Edits to a nanobody directed at a Streptomycetaceae anti-sigma factor antagonist

Target, an anti-sigma factor antagonist from Streptomycetaceae (possibly one domain): MAPLAVEVRRTPSNAAVCTLSGDLDIETLEPAREALDHLLAQRPPALVVDLGRVDFCDSSGLNLLLQTRMAAAEADLPFHLAALSGPVRHLLELTGAKAVFTIHDTVDAALPADR

Starting binder, a 126-residue nanobody: QVQLQESGGGLVAAGGSLRLSCAASGNILSISSVGWYRQAPGKERELVASITRGGSTRYADSVKGRFTISRDNAKNTVYLAMASLKPEDTAVYYCAAWIWRPVSGPYNTSVLKTYWGQGTQVTVSS

The predicted pose of the binder on its target:
């Protein structure tokens, strides 16, 4: 079983970046939810989810991303996905969910300019 | 480095009650969130309940109103009180602790580490 590694950081502009590595599924979902809820509560100027190292994502993983988007929108907090891995990109395309997210090729492209 | 030990499982009749305990070595649970998971034969492991450091709780729909998660930070122990047990609650129950650990980096980078217990069997007979 590939565990999910969850890493968070705050950038110099105080944007929050959550990096998920491994499988995002029903067994690993709650560490990801804990991290995303934690960052949302801090109300950063932007929340970026780095998905470049996600090897597998199922419908429960997608639902978490959708729920996080809705929570961020309610809080008027910019929410971005970045660096989609092949499996995540294919899932978003297959489901039509790609259209509802703001997606960037890289994490750096998703970040506010640092002054 | 972190050890989690579950206890309190066993055989119980439908409608009965059990209280599971998850004891951690050291003072780890006072720093992070803890969850209880279960895995029934042939099924995926699922979150049953979780509790944050601040005391906020989350429950699976299938157990809401019947199960209560609580923590005692002085004892480094998290409890799952299970009431009105049903045969479908039969599973191995695992506790999991999530601990933020700082890592080297140019910014305040942290990783979320997951620690698992070995599991305790709960069997609910009809």
């Amino acid at each position: 079983m590939a565990p999910l590694a969850v890493e968070v950081r705050r950038t110099p502009s105080n944007a929050a970046v959550c990096t998920l590595s491994g499988d995002l599924d029903i067994e690993t979902l709650e560490p990801a939810r804990e991290a995303l809820d934690h960052l949302l509560a801090q109300r950063p100027p932007a929340l970026v989810v780095d998905l470049g190292r996600v090897d597998f994502c199922d419908s429960s993983g997608l639902n978490l991303l959708l729920q996080t988007r809705m929570a961020a929108a309610e809080a008027d907090l910019p929410f971005h996905l970045a660096a989609l891995s092949g499996p995540v990109r294919h899932l978003l395309e297959l489901t039509g969910a790609k259209a509802v997210f703001t997606i960037h090729d890289t994490v750096d492209a998703a970040l506010p300019a640092d002054r | 480095q972190v050890q989690l030990q579950e206890s309190g499982g066993g055989l119980v009749a439908a409608g009965g009650s059990l209280r599971l305990s998850c004891a951690a070595s050291g003072n780890i649970l006072s720093i992070s969130s803890v969850g209880w998971y279960r895995q029934a034969p042939g099924k995926e492991r699922e979150l049953v309940a979780s509790i944050t450091r601040g005391g906020s709780t989350r429950y699976a729909d299938s157990v809401k109103g019947r199960f209560t998660i609580s923590r005692d930070n002085a004892k480094n122990t998290v409890y799952l009180a299970m009431a009105s047990l049903k045969p479908e609650d039969t599973a191995v129950y695992y506790c999991a602790a999530w601990i933020w650990r700082p890592v080297s980096g140019p910014y305040n980078t942290s990783v979320l580490k997951t620690y698992w217990g070995q599991g305790t069997q709960v069997t609910v007979s009809s």

The target site comprises a strand from Val6 to Arg10, loop residues Ile26 and Glu27, and a helical face bearing Glu30, Pro31, Arg33, Glu34, Ala35 and His38. The binder's CDR3 runs alongside the strand and reaches the helix, which CDR1, CDR2 and framework residues also meet. Numbering is sequential along each chain, without an antibody scheme.

All structures and outcomes here are computed, and none has been measured experimentally. Each round edits the parent sequence, meaning the best design so far.

Round 1 puts methionine in place of Trp98, histidine in place of Trp100, glutamate in place of Tyr107 and phenylalanine in place of Leu112, all in CDR3. Predicted binding drops sharply, and the variant cannot be placed reliably. In the parent, Trp98, Trp100 and Leu112 cover the target's helix between Glu30 and His38, while Tyr107 meets its Pro12. Reshaping so much nonpolar surface may spoil the fit.

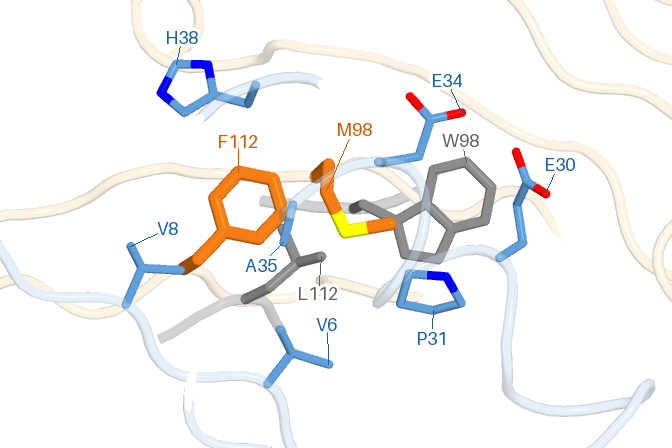
Binder edits at Leu112 (phenylalanine) and Trp98 (methionine) near target Pro31 and Glu34, with old side chains gray, new ones orange and target residues blue. These views use one predicted model apiece and draw its polar contacts as dashes; the discussion ignores those that don't recur across predictions.

Round 2 tries isoleucine in place of Trp98, phenylalanine in place of Trp100 and tryptophan in place of Asn108. The variant's modelled binding falls far below the parent's, with no dependable arrangement. Smaller side chains may cover the helix less well, and the new tryptophan may crowd the target strand that Asn108 only grazed.

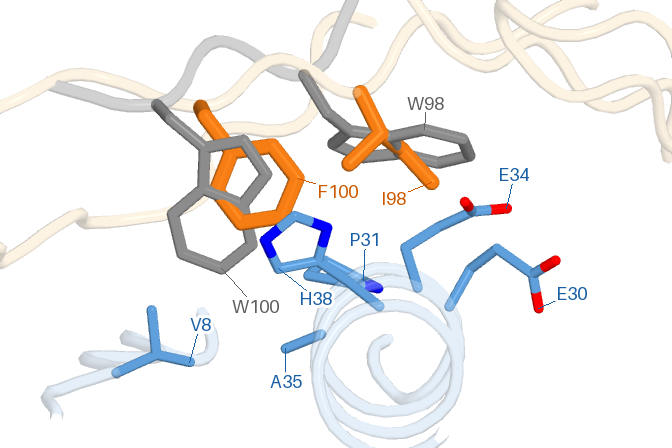
Phenylalanine replacing binder Trp100 and isoleucine replacing Trp98, near target Val8, Pro31 and His38.

Round 3 has lysine in place of Arg58 in CDR2, and glutamate in place of both Thr109 and Val111 in CDR3. Expected affinity goes down steeply, and the complex becomes uncertain. Thr109 and Val111 lie against target Glu7, so glutamates there could repel it. Lysine keeps the charge of Arg58 but may not reproduce its salt bridge to target Glu30.

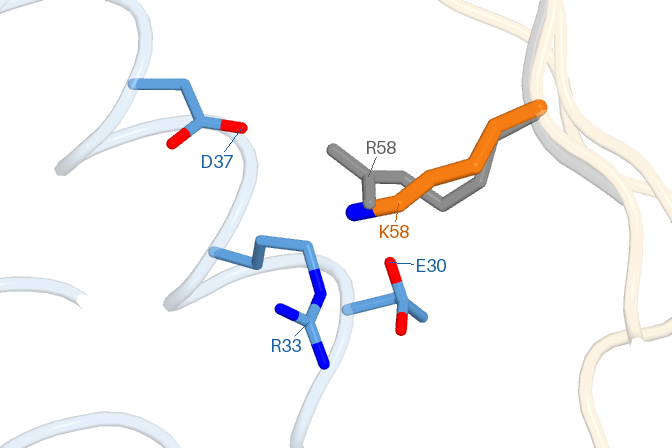
Lysine replacing binder Arg58 near target Glu30 and Arg33, laid onto the parent's pose.

In round 4, introducing aspartate in place of Asn108 leaves predicted affinity essentially unchanged. The glancing contact of Asn108 becomes a backbone hydrogen bond with target Arg10, but this brings no evident advantage, and the starting sequence remains the parent.

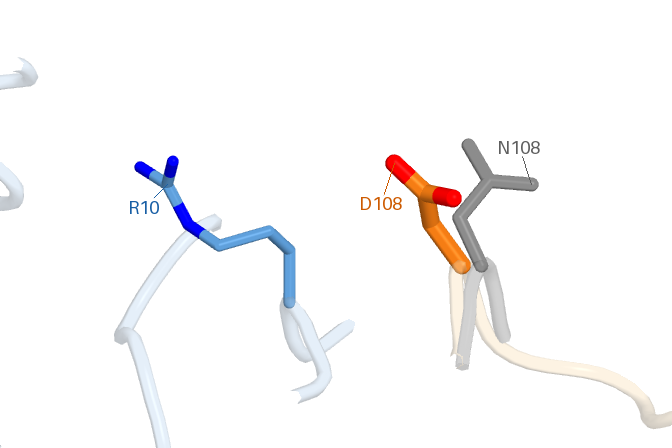
Aspartate replacing binder Asn108 beside target Arg10.

Round 5 combines glutamine in place of Ser33, serine in place of Tyr107, aspartate in place of Asn108 and proline in place of Ser110. Computed binding declines greatly, leaving no trustworthy placement. Proline lacks an amide hydrogen, so it could break the backbone pairing of binder Ser110 with target Val8. The contacts of Ser33 with target Glu34 and Tyr107 with target Pro12 are also at risk.

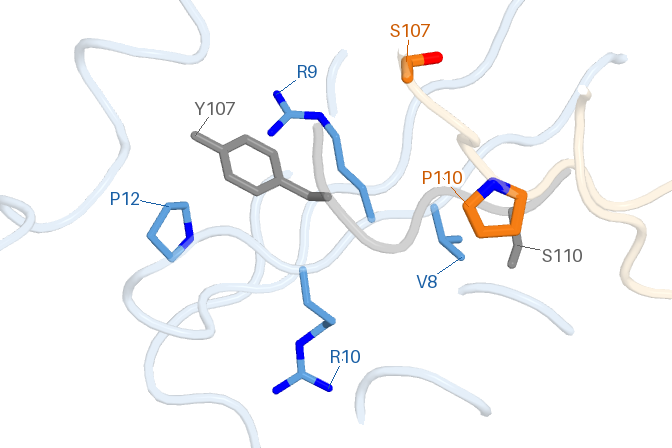
Serine replacing binder Tyr107 and proline replacing Ser110 near target Val8 and Pro12, laid onto the parent's pose.

Round 6 tests only asparagine in place of Ser33, in CDR1. This variant is predicted to bind far less well than the parent, and its position is unresolved. The serine hydrogen-bonds to target Glu34. Asparagine can also donate hydrogen bonds, so its greater size or different geometry is the likelier problem.

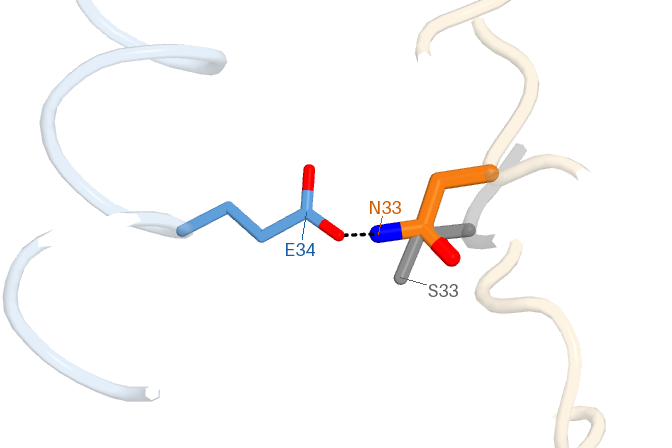
Asparagine replacing binder Ser33 beside target Glu34.

In round 7, with aspartate in place of Arg58, modelled affinity falls steeply and no reliable complex emerges. The arginine pairs with target Glu30 while resting against the like-charged Arg33. Aspartate might seem suited to Arg33, but it is much shorter and probably turns attraction to Glu30 into repulsion.

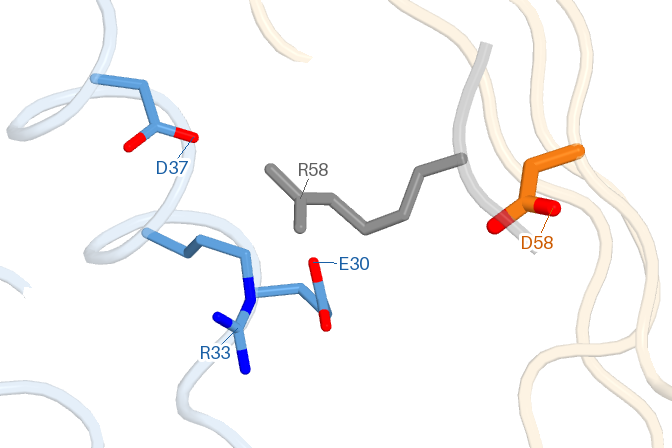
Aspartate replacing binder Arg58 near target Glu30, Arg33 and Asp37.

Round 8 introduces asparagine in place of Arg58, tyrosine in place of Trp98 and arginine in place of Ser110, greatly lowering expected affinity. The binder's position is again uncertain. Asparagine cannot form the salt bridge to target Glu30, but simultaneous changes beside target Pro31 and Val8 prevent assigning the loss to it.

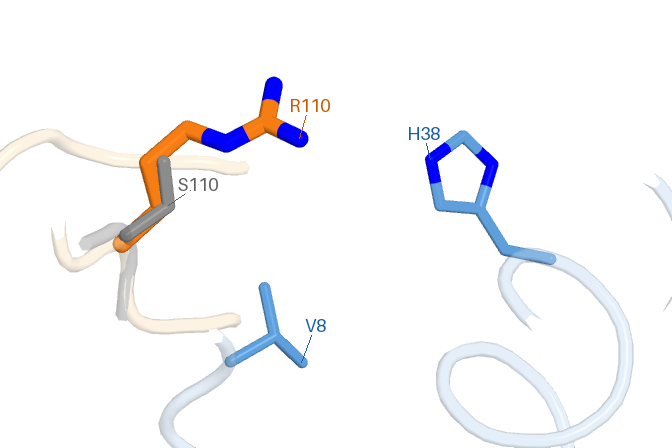
Arginine replacing binder Ser110 near target Val8 and His38.

In round 9, with arginine in place of Trp98, predicted binding goes up, and this variant becomes the parent. Tryptophan lay against target Glu30 and Pro31, whereas arginine lies against Pro31 and Glu34. Its long side chain plausibly preserves nonpolar contact while bringing positive charge to an acidic face, although it forms no salt bridge here. Binder Tyr107 also gains contact with target Arg10.

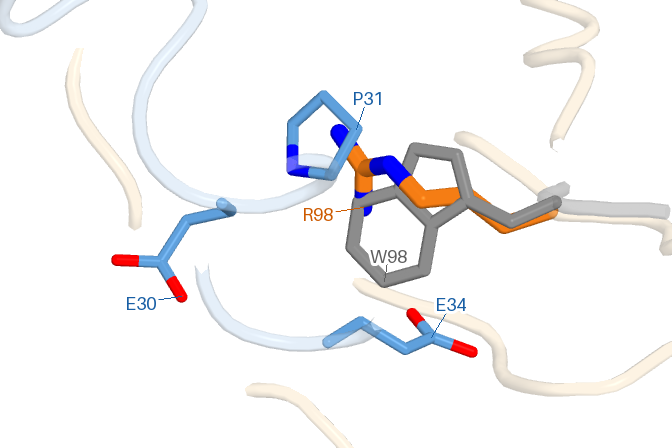
Arginine replacing binder Trp98 near target Glu30, Pro31 and Glu34.

Round 10 carries glutamine in place of Arg58, valine in place of Thr109 and alanine in place of Ser110. Its computed binding falls far short of the new parent's, without a credible placement. Valine resembles threonine in shape, and alanine could retain the backbone bond to target Val8. Losing the salt bridge from Arg58 to target Glu30 is therefore a plausible, though unisolated, cause.

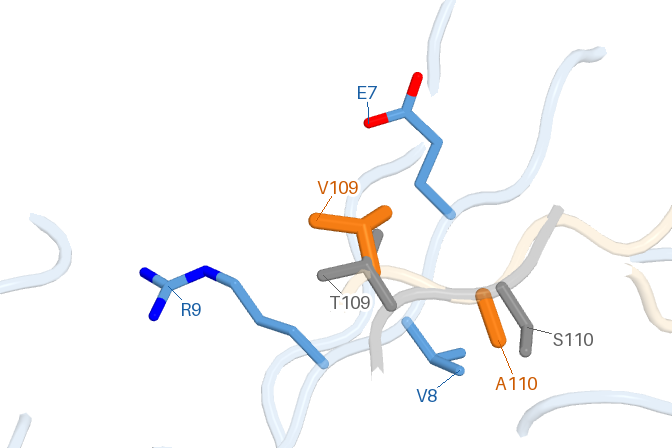
Valine replacing binder Thr109 and alanine replacing Ser110, near target Glu7, Val8 and Arg9.

Round 11 puts proline in place of Gly105, glutamate in place of Pro106 and aspartate in place of Asn108. Expected affinity rises, and all three edits are carried forward. Asp108 rests against target Arg10 and hydrogen-bonds to its backbone, while binder Tyr107 loses contact with Arg10 and Pro12. Positions 105 and 106 have no persistent target contact before or after, but might influence loop shape. Since aspartate alone was neutral in round 4, the gain cannot be credited to it.

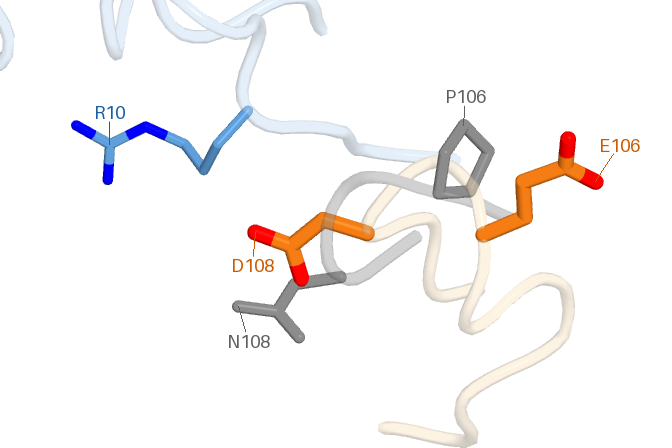
Aspartate replacing binder Asn108 and glutamate replacing Pro106, with target Arg10.

In round 12, introducing valine in place of Ile99, isoleucine in place of Thr109 and tyrosine in place of Ser110 leaves modelled affinity about the same, and the parent stays. Binder position 109 still meets target Glu7 and Arg9, position 110 keeps its backbone bond to Val8, and position 99 has no lasting contact with either side chain.

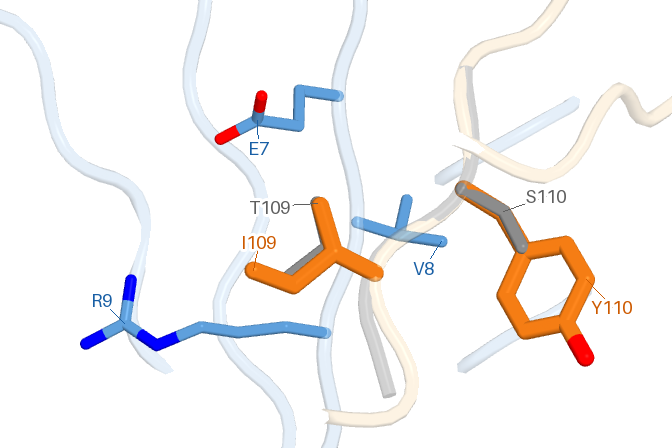
Isoleucine replacing binder Thr109 and tyrosine replacing Ser110, near target Glu7, Val8 and Arg9.

Round 13 repeats isoleucine in place of Thr109 and tyrosine in place of Ser110, adding threonine in place of Pro102 and aspartate in place of Lys113. Predicted binding improves, and all four edits enter the parent sequence. Tyr110 now leans on target Val8 as well as bonding to its backbone. Neither position 102 nor 113 steadily touches the target, so the contacts only partly explain the difference from round 12.

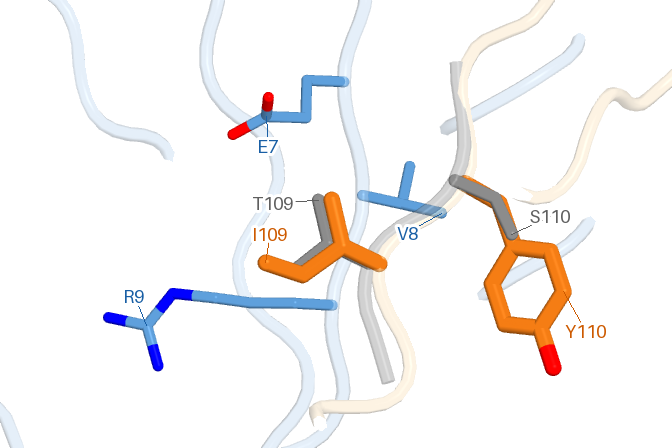
Binder Thr109 changed to isoleucine and Ser110 to tyrosine, beside target Glu7, Val8 and Arg9.

Round 14 tries valine in place of Ser32, leucine in place of Ile109 and histidine in place of Tyr110. The variant underperforms the parent in computed binding. Val32 touches target His38 but gives up the serine's hydrogen bond to Glu34, Leu109 only brushes the strand, and His110 keeps the Val8 contacts. Binder Arg98 gains a salt bridge to Glu34 and Trp100 trades packing for a hydrogen bond at His38, while binder Glu44 and Leu112 lose contact with Glu27 and Glu34, respectively. The new polar bonds apparently do not offset the losses.

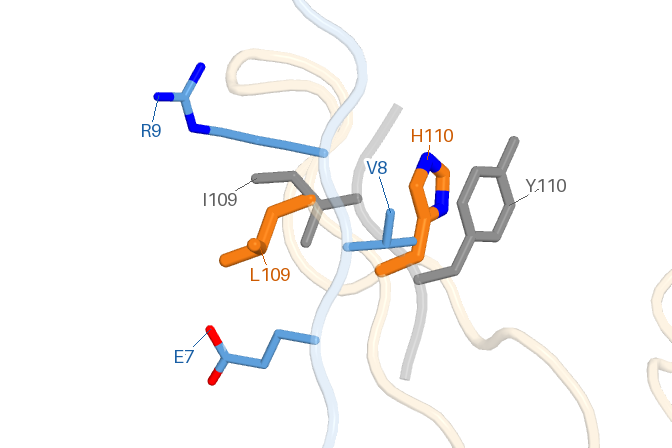
Histidine replacing binder Tyr110 and leucine replacing Ile109, near target Glu7, Val8 and Arg9.

In round 15, with lysine in place of Arg58, tryptophan in place of Arg98 and threonine in place of Val111, expected affinity goes down. Arg58 no longer bridges to target Glu30 in this parent, and lysine loses its packing against Arg33 while remaining near that like charge. Trp98 returns to target Glu30 and Pro31, undoing the edit of round 9. Thr111 exchanges contact with target Glu7 for a hydrogen bond to the Val6 backbone. Any of these could contribute.

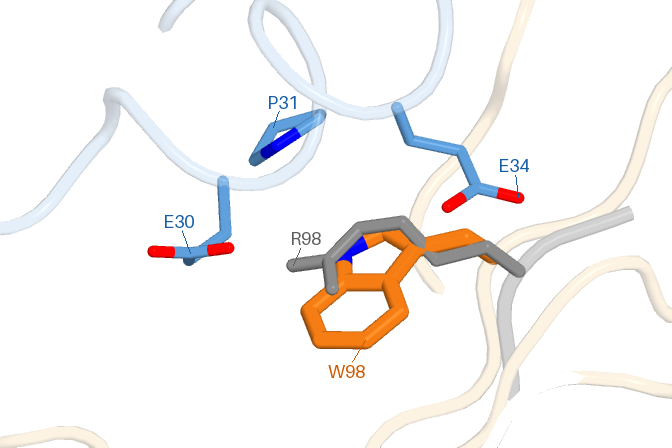
Tryptophan replacing binder Arg98 near target Glu30, Pro31 and Glu34.

Round 16 introduces tyrosine in place of Arg98, valine in place of Ile109 and isoleucine in place of Leu112, greatly reducing predicted affinity. Tyr98 shifts from target Glu34 toward Glu30, Val109 no longer reaches Arg9, and Ile112 keeps its backbone bond but trades Glu34 for contact with Val6 and Ala35. Binder Ser32 loses its bond to Glu34, and Tyr110 its packing against Val8. Although Trp100 gains a hydrogen bond to Glu34, the broader retreat from that residue may explain the decline.

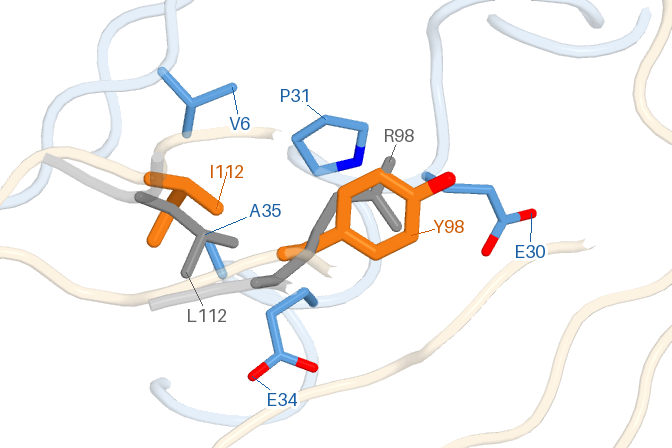
Isoleucine replacing binder Leu112 and tyrosine replacing Arg98, near target Val6, Pro31 and Glu34.

The best design overall is that of round 13, which includes the edits of rounds 9 and 11. It has a confidently modelled interface and is predicted to bind far better than the starting nanobody.

Final binder: QVQLQESGGGLVAAGGSLRLSCAASGNILSISSVGWYRQAPGKERELVASITRGGSTRYADSVKGRFTISRDNAKNTVYLAMASLKPEDTAVYYCAARIWRTVSPEYDIYVLDTYWGQGTQVTVSS

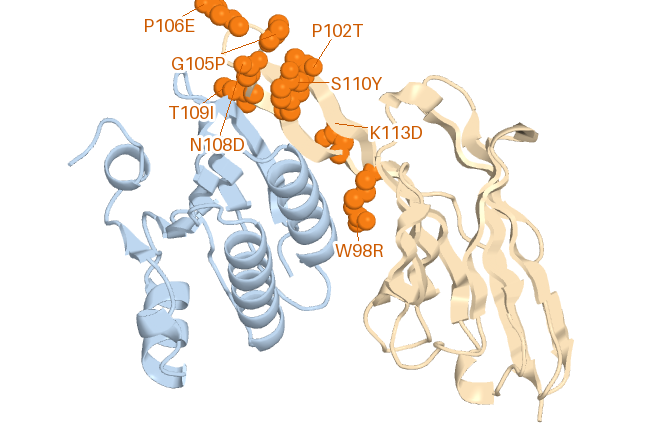
The final complex, with the target pale blue, the binder pale orange and side chains that differ from the start shown as orange spheres.

Along the target strand, the predictions favor a CDR3 whose positions 108, 110 and 112 pair their backbones with Arg10, Val8 and Val6. The best design has aspartate at 108, isoleucine and valine at 109 and 111 against target Glu7, and tyrosine at 110 over Val8, though these are mostly supported as combinations. On the helix, the predictions favor small hydroxyl side chains at binder positions 32 and 33 for Glu34, arginine at 58 beside Arg33, and arginine rather than tryptophan at 98 over Pro31 and Glu34. Binder Trp100, Leu112 and framework Leu47 supply nonpolar cover throughout the successive parents.

The clearest edits to avoid are asparagine at 33 and aspartate at 58, each predicted to be very damaging alone. Proline at 110, acidic side chains facing target Glu7 and smaller rings at 100 are also suspect, but appear only alongside other edits.